Substitutions in an antibody Fv against ribosome-binding factor A

Target, ribosome-binding factor A from Thermodesulfobacteriota: MHYRHLRVAELIKEALGLILLEDIRDPDLQGLITISEVEVTPDLKRARVYYRVHGEDEEWARAERGFKRARKYIRHLIGEHVFLKYIPEIDFFPDRRPEDLEKFEKVFRDLSYGKDQEDS

Starting Fv, with heavy (HC) and light (LC) chains each numbered sequentially: VH: QVQLVQSGAEVKKPGASVKVSCKAFGYTFTDNWIHWVRQAPGQGLEWVGWINPLDGYAKYAQKFQGRVTMTRDTSISTAYMELSRLRSDDTAVYYCARDAGYPYSPAMDVWGQGTMVTVSS VL: DIQMTQSPSSVSASVGDRVTIACRASQDIYIRLNWYQQRPGKAPQLLIYAASSLQSGVPSRFSGSGSGTDFTLTINSLQPEDFATYYCQQHTHGLATFGGGTKLEIK

The two are predicted to dock like this:
Amino acid sequence: MHYRHLRVAELIKEALGLILLEDIRDPDLQGLITISEVEVTPDLKRARVYYRVHGEDEEWARAERGFKRARKYIRHLIGEHVFLKYIPEIDFFPDRRPEDLEKFEKVFRDLSYGKDQEDS
Amino acid sequence: QVQLVQSGAEVKKPGASVKVSCKAFGYTFTDNWIHWVRQAPGQGLEWVGWINPLDGYAKYAQKFQGRVTMTRDTSISTAYMELSRLRSDDTAVYYCARDAGYPYSPAMDVWGQGTMVTVSS
Amino acid sequence: DIQMTQSPSSVSASVGDRVTIACRASQDIYIRLNWYQQRPGKAPQLLIYAASSLQSGVPSRFSGSGSGTDFTLTINSLQPEDFATYYCQQHTHGLATFGGGTKLEIK
Repeated sequence: MHYRHLRVAELIKEALGLILLEDIRDPDLQGLITISEVEVTPDLKRARVYYRVHGEDEEWARAERGFKRARKYIRHLIGEHVFLKYIPEIDFFPDRRPEDLEKFEKVFRDLSYGKDQEDS
Repeated sequence: QVQLVQSGAEVKKPGASVKVSCKAFGYTFTDNWIHWVRQAPGQGLEWVGWINPLDGYAKYAQKFQGRVTMTRDTSISTAYMELSRLRSDDTAVYYCARDAGYPYSPAMDVWGQGTMVTVSS
Repeated sequence: DIQMTQSPSSVSASVGDRVTIACRASQDIYIRLNWYQQRPGKAPQLLIYAASSLQSGVPSRFSGSGSGTDFTLTINSLQPEDFATYYCQQHTHGLATFGGGTKLEIK
């Protein structure tokens, strides 16, 4: 199946949610952090993890330091939560899209749904 | 410097509830999780649960699920543990302990002095 | 649920002895194993974290080893203040469990 990397990305994203909620104690990663997207290469060897921080620039800087420090341990934890022969190498990237862009994306989705309702 | 100070001893009847407090000093309260651990007289340590003081999310040992509630008040740097429907075998010293925040192994580096809860029938 | 089995439950030893305390997990816990010391009438104190890392202020006569399921605390050249109860503790996937404890008594 040529879409295996998309399923692996979903599994990793779900695992990361639990890991941040219950496994990570690093004070720099205690802020309100969400995983917005995970991209896995088709060869399943690398994963790009995009995260958001709900807070000011200081909270973003703390998260960056925390993810750098914890990268190897988080990869180990992913291996404990998902059943894969090989766990991709993990790199973390801030998703700095503004809240207004998120609201715009939601509005765009709602407009598409509203167009369907207008056909009634 | 860093310390946790707990509320005083409690004597309760079976069926009642008890709420123990744990005030943090000398560090940023919301940076570190707080564990609760109890010890019945002459017995070993028993983990009750933890709370993340930043968001209030808590997780409990299965044995206490449905009877324990952990909360906090960030404005006064205080964590709370409430245990309901008390039984005589809930008689114990209850400790709060700070999670050190170590990346590879959650560890309890600072402990409160303990709060004796006696449930007399 | 991860069960932690400590052995022995008690040990008698003399000042200057070398003492070894074992802790076994029912499942692989990686290196997420801590050791605590509790003197009579006192709160526990952290000795070792991450299986082998010595907590700040703890004497170097204490050492920890192991990973996976089998862990060991070693006290070299036992001192009078080391007569206490020792607990191992794991914390994996948001849940913690203590071992039953090992009481170290003076011979």

All structures and binding effects described here are computed, not measured.

1. The modeled complex suggests that HC Gly101Ser greatly loosens binding compared with the starting design. The glycine, in CDR-H3, only grazes target Arg25, Asp26 and Pro27. Serine rests against target Arg25 and hydrogen-bonds to its backbone, but the pose shifts. HC Asp31 loses its salt bridge to target Arg62, and LC Arg32 loses its hydrogen bond to target Tyr73. Even a small side chain may be hard to fit here without moving the antibody. Glycine stays.

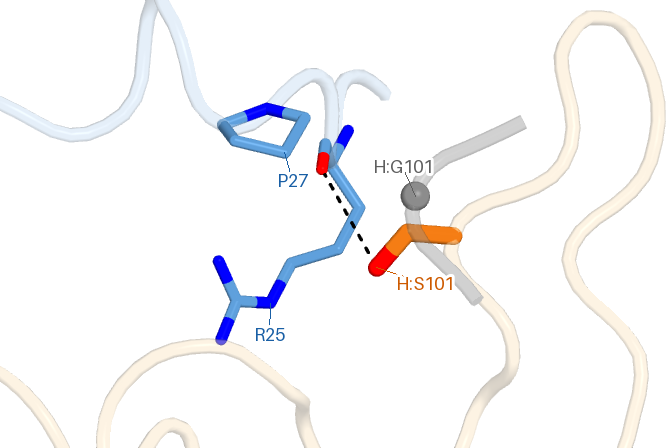
HC Gly101Ser, with the old residue in gray, the new side chain in orange, and target Arg25 and Pro27 in blue. Each close-up shows one of several predicted models, with close polar atoms joined by dashes; only those that persist from model to model count as bonds in the text.

2. The predicted affinity conferred by LC His93Met falls far below that of the starting design. In CDR-L3, the histidine lies against target Glu80 and His81 while its backbone hydrogen-bonds to target Asp23. Methionine yields no reliable pose, so its contacts cannot be read. A nonpolar side chain plausibly suits these polar neighbors poorly, and histidine is retained.

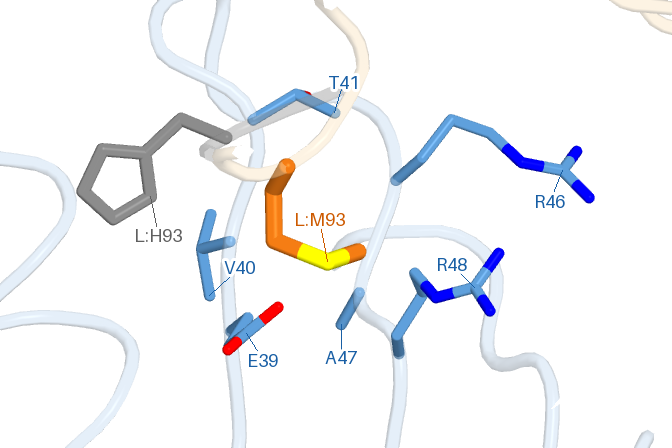
LC His93Met near target Glu39, Val40, Thr41 and Arg46 to Arg48, with the earlier binder laid onto the new pose.

3. Scoring LC Tyr30Ala suggests much poorer binding than the starting design offers. This CDR-L1 tyrosine packs against Tyr73 and His76 on a target helix. With alanine, the antibody can no longer be placed with confidence. A methyl group probably cannot cover the surface that the ring does, and the substitution is dropped.

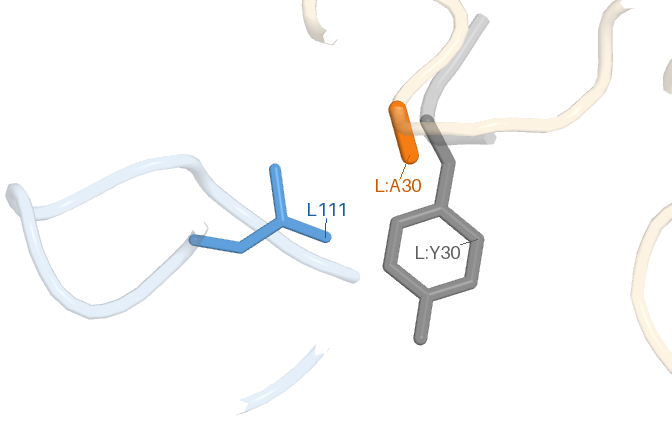
LC Tyr30Ala and target Leu111, with the earlier binder superimposed on the new pose.

4. Against the starting design, HC Asn52Thr likely loses heavily on binding. Asparagine in CDR-H2 hydrogen-bonds to target Gln30, whereas threonine meets target Arg46 in a different pose. Threonine is also polar, but its shorter, branched side chain may be unable to reproduce the reach and geometry of the amide. Asparagine stays.

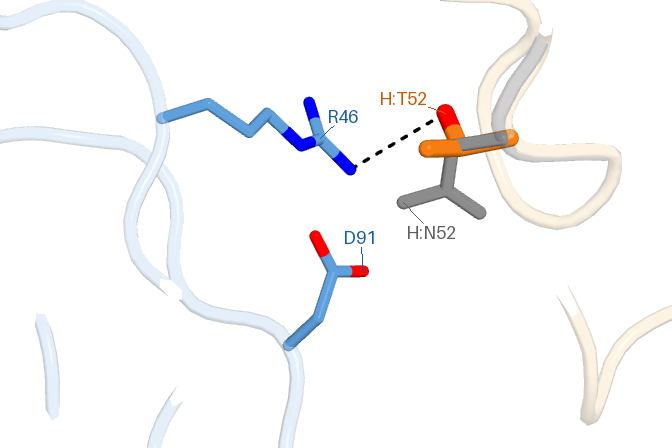
HC Asn52Thr near target Arg46 and Asp91, with the earlier binder laid onto the new pose.

5. Against the starting design, the LC Tyr30His variant loses by a wide margin on predicted affinity. Histidine offers a ring in place of the one resting on target Tyr73 and His76, yet no dependable pose emerges. Taken with the alanine result, this suggests that the site favors the larger aromatic surface of tyrosine. The starting sequence remains the best design so far.

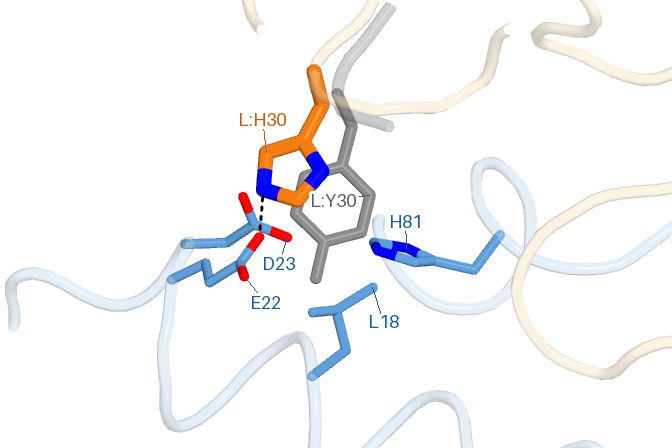
LC Tyr30His near target Leu18, Glu22, Asp23 and His81, with the earlier binder overlaid on the new pose.

6. The modeled complex suggests that HC Pro103Leu tightens binding relative to the starting design. Proline at this CDR-H3 position only brushes target Tyr73, while leucine settles against both Ala70 and Tyr73 of the target. The longer aliphatic side chain probably buries helical surface that proline leaves exposed. The substitution is carried forward.

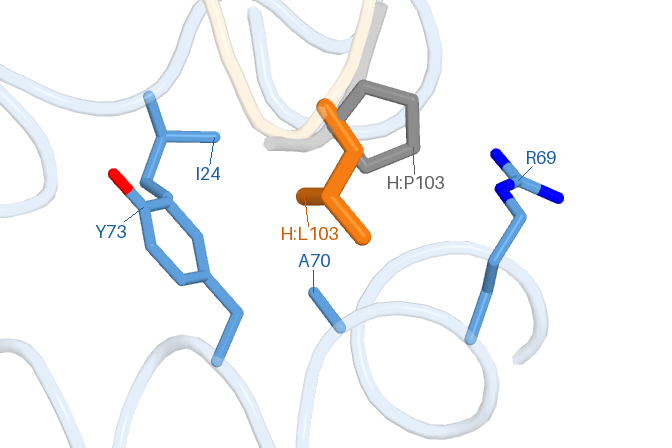
HC Pro103Leu among target Ile24, Arg69, Ala70 and Tyr73.

7. The computed affinity conferred by HC Pro106Ala trails far behind that of the best design so far. This CDR-H3 proline lies against target Arg25, and the alanine design has no trustworthy pose to compare with it. Proline restricts backbone motion and may help hold the loop in this sequence background, though the contacts do not establish a cause. The substitution is not adopted here.

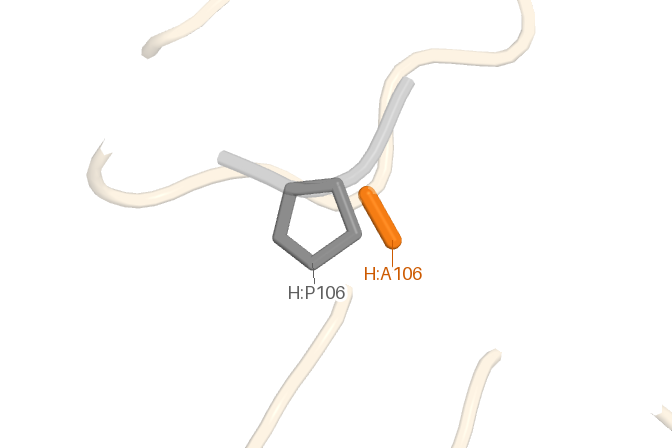
HC Pro106Ala, with the earlier binder superimposed on the new pose.

8. Scoring HC Tyr57Thr suggests essentially unchanged binding compared with the best design so far. The CDR-H2 tyrosine contacts target Leu21 and Glu22 and hydrogen-bonds to the latter. Threonine keeps only the contact with target Leu21, while LC His93 gains packing against target Asp23. Either the ring and its hydrogen bond contribute little, or the gain elsewhere offsets their loss. Tyrosine is retained.

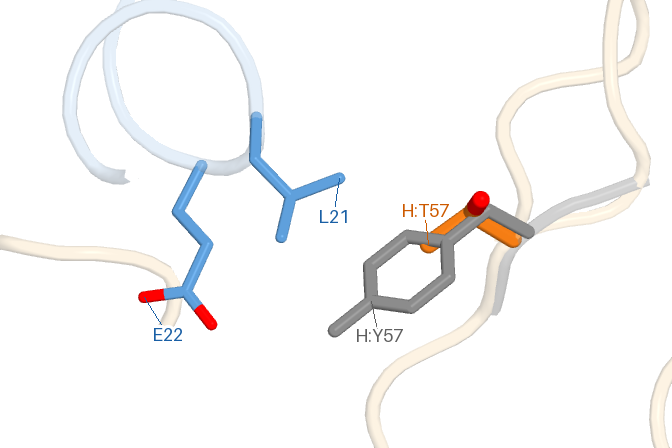
HC Tyr57Thr beside target Leu21 and Glu22.

9. Against the best design so far, HC Asp55Ile likely wins on binding. Aspartate in CDR-H2 makes only glancing contact with target Leu32, and isoleucine is similarly marginal against target Leu21 and Gln30, so the contacts alone do not explain the gain. Removing a charge near these leucines may lower the cost of shedding water on binding. The substitution joins HC Pro103Leu.

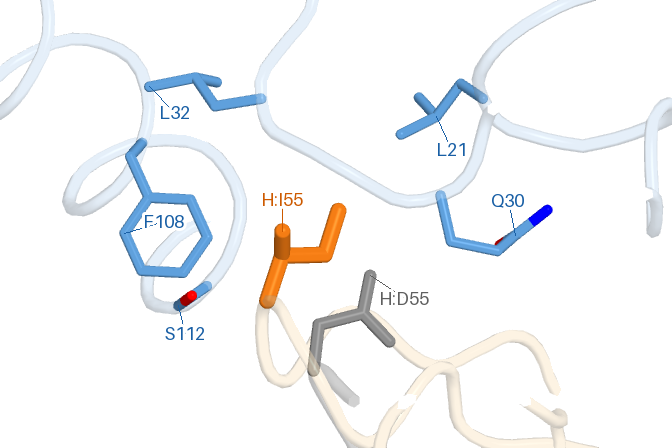
HC Asp55Ile with target Leu21, Gln30, Leu32, Phe108 and Ser112.

10. Against the best design so far, the HC Gly101Thr variant loses heavily on expected affinity. Where glycine skims the target loop from Arg25 to Pro27, threonine presses on target Pro27. The LC Gly94 backbone gains a hydrogen bond to target Asp23, but target Tyr73 loses its packing with HC Leu103 and LC Tyr30 and its hydrogen bond with LC Arg32. As with serine, a side chain here appears to gain a local contact at the expense of others farther away. Glycine stays.

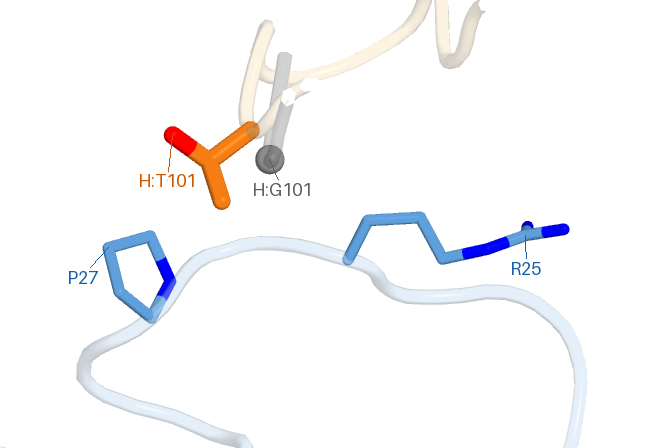
HC Gly101Thr beside target Arg25 and Pro27.

11. The modeled complex suggests that HC Tyr104Leu leaves binding about level with the best design so far. Both side chains pack against target Tyr73 from CDR-H3, so hydrophobic bulk seems sufficient here without an aromatic ring or a hydroxyl. Tyrosine is kept.

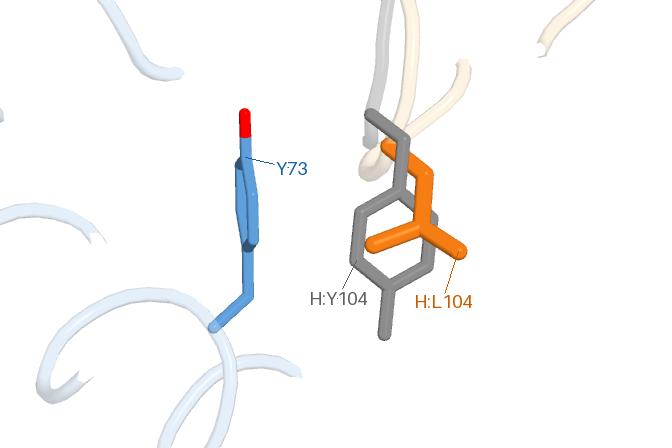
HC Tyr104Leu beside target Tyr73.

12. The predicted affinity conferred by HC Leu103Phe trails that of the best design so far. Phenylalanine keeps leucine's contacts with target Ala70 and Tyr73 and extends to target Asp26 and Arg69. The LC Gly94 backbone also gains a hydrogen bond to target Asp23. More contact need not mean a better fit: the rigid ring may crowd the site or screen charged groups from water. Leucine stays.

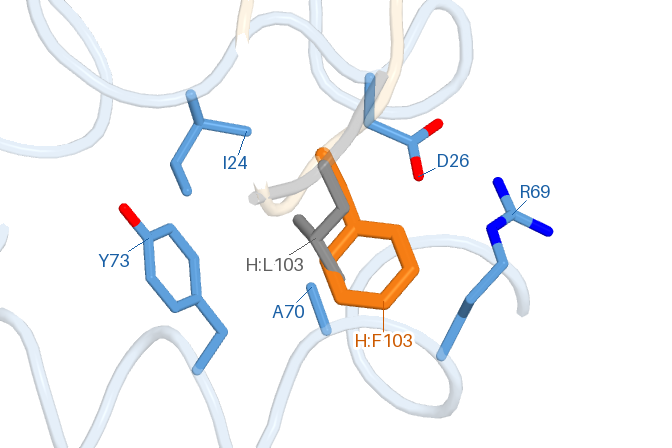
HC Leu103Phe among target Ile24, Asp26, Arg69, Ala70 and Tyr73.

13. Scoring LC His93Arg suggests much the same binding as the best design so far. Histidine packs against target Glu80 and His81, hydrogen-bonds to that glutamate, and reaches target Asp23 through a backbone hydrogen bond. Arginine keeps the contact with target His81 and bonds instead to the backbone of target Glu80. Given the methionine result, a side chain capable of hydrogen bonding may be what matters. Histidine is retained.

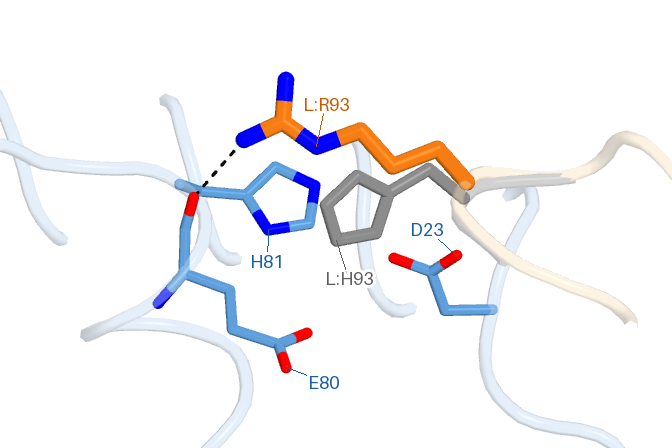
LC His93Arg with target Asp23, Glu80 and His81.

14. Against the best design so far, HC Pro106Ala likely wins on binding. Alanine lies against target Arg25 as proline does, and the backbones of HC Tyr102, Leu103 and Ser105 now hydrogen-bond to that arginine. In exchange, LC His91 loses its bond to target Arg25, and HC Trp33 loses packing with target Leu21 and Gln30. Removing the proline ring may let CDR-H3 close around the arginine. This design differs from design 7 only by HC Asp55Ile, so the predicted effect depends on background, for reasons the contacts do not reveal. The substitution is carried forward.

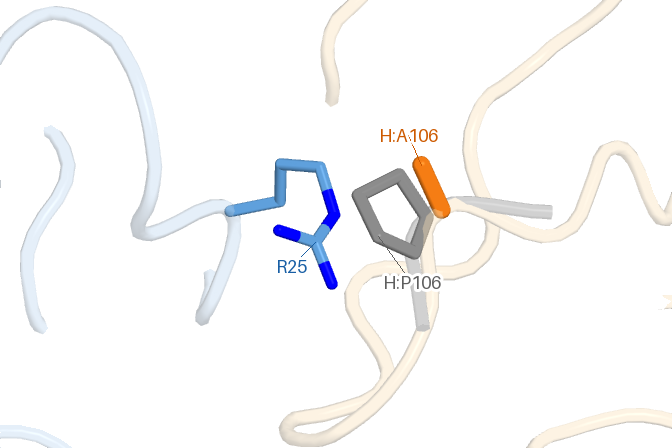
HC Pro106Ala beside target Arg25.

15. Against the best design so far, the HC Leu54Tyr variant roughly ties on predicted affinity. Either residue packs against target Gln30 and Gly31 from CDR-H2, so the larger ring finds no additional packing partner. LC His93 gains hydrogen bonds to target Asp23 and His81, without evident net benefit. Leucine stays.

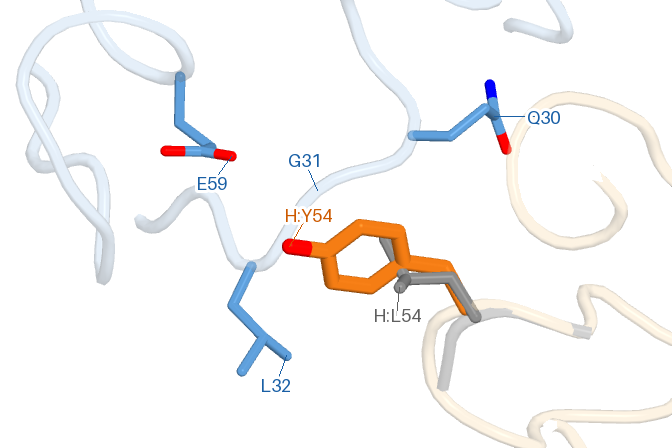
HC Leu54Tyr with target Gln30, Gly31, Leu32 and Glu59.

The best design overall is design 14, HC Asp55Ile + Pro103Leu + Pro106Ala, with the light chain unchanged. Its interface is modeled with confidence, and it is predicted to bind far better than the starting design.

Final sequence: VH: QVQLVQSGAEVKKPGASVKVSCKAFGYTFTDNWIHWVRQAPGQGLEWVGWINPLIGYAKYAQKFQGRVTMTRDTSISTAYMELSRLRSDDTAVYYCARDAGYLYSAAMDVWGQGTMVTVSS VL: DIQMTQSPSSVSASVGDRVTIACRASQDIYIRLNWYQQRPGKAPQLLIYAASSLQSGVPSRFSGSGSGTDFTLTINSLQPEDFATYYCQQHTHGLATFGGGTKLEIK

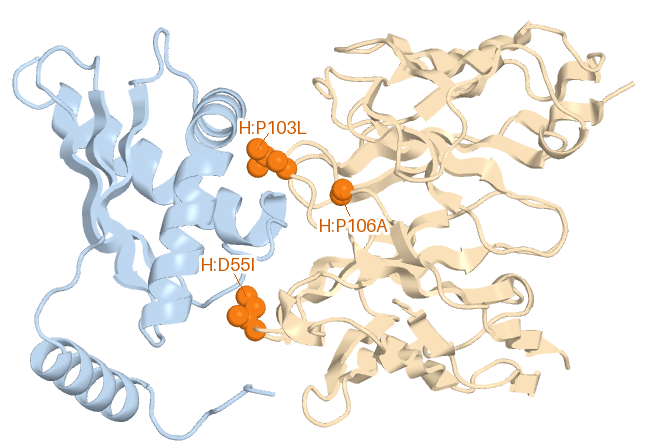
The whole final complex, with the target in pale blue, the binder in pale orange, and the side chains that differ from the start as orange spheres.

The predictions favor a binder that holds both the target segment from Leu21 to Leu32 and the helical surface from Ala70 to His81. Target Arg25 is central, held by a salt bridge from HC Asp99 and by the CDR-H3 backbone. Target Glu22 meets HC Trp33, Trp50 and Lys59, although these residues, like HC Asp99, are not varied here. Along this segment, the models prefer asparagine at HC 52 for its bond to target Gln30, glycine at HC 101, and isoleucine over aspartate at HC 55. Alanine at HC 106 is favored only with that isoleucine present.

On the helical surface, they favor a medium-sized aliphatic residue at HC 103 and tyrosine at LC 30, both against target Tyr73. Near target Glu80, which forms a salt bridge with LC Arg32, they favor a hydrogen-bonding side chain such as histidine or arginine at LC 93. HC 54, 57 and 104 tolerate the alternatives tried. The predictions argue against adding a side chain at HC 101, shrinking LC Tyr30, or placing threonine at HC 52, methionine at LC 93 or phenylalanine at HC 103.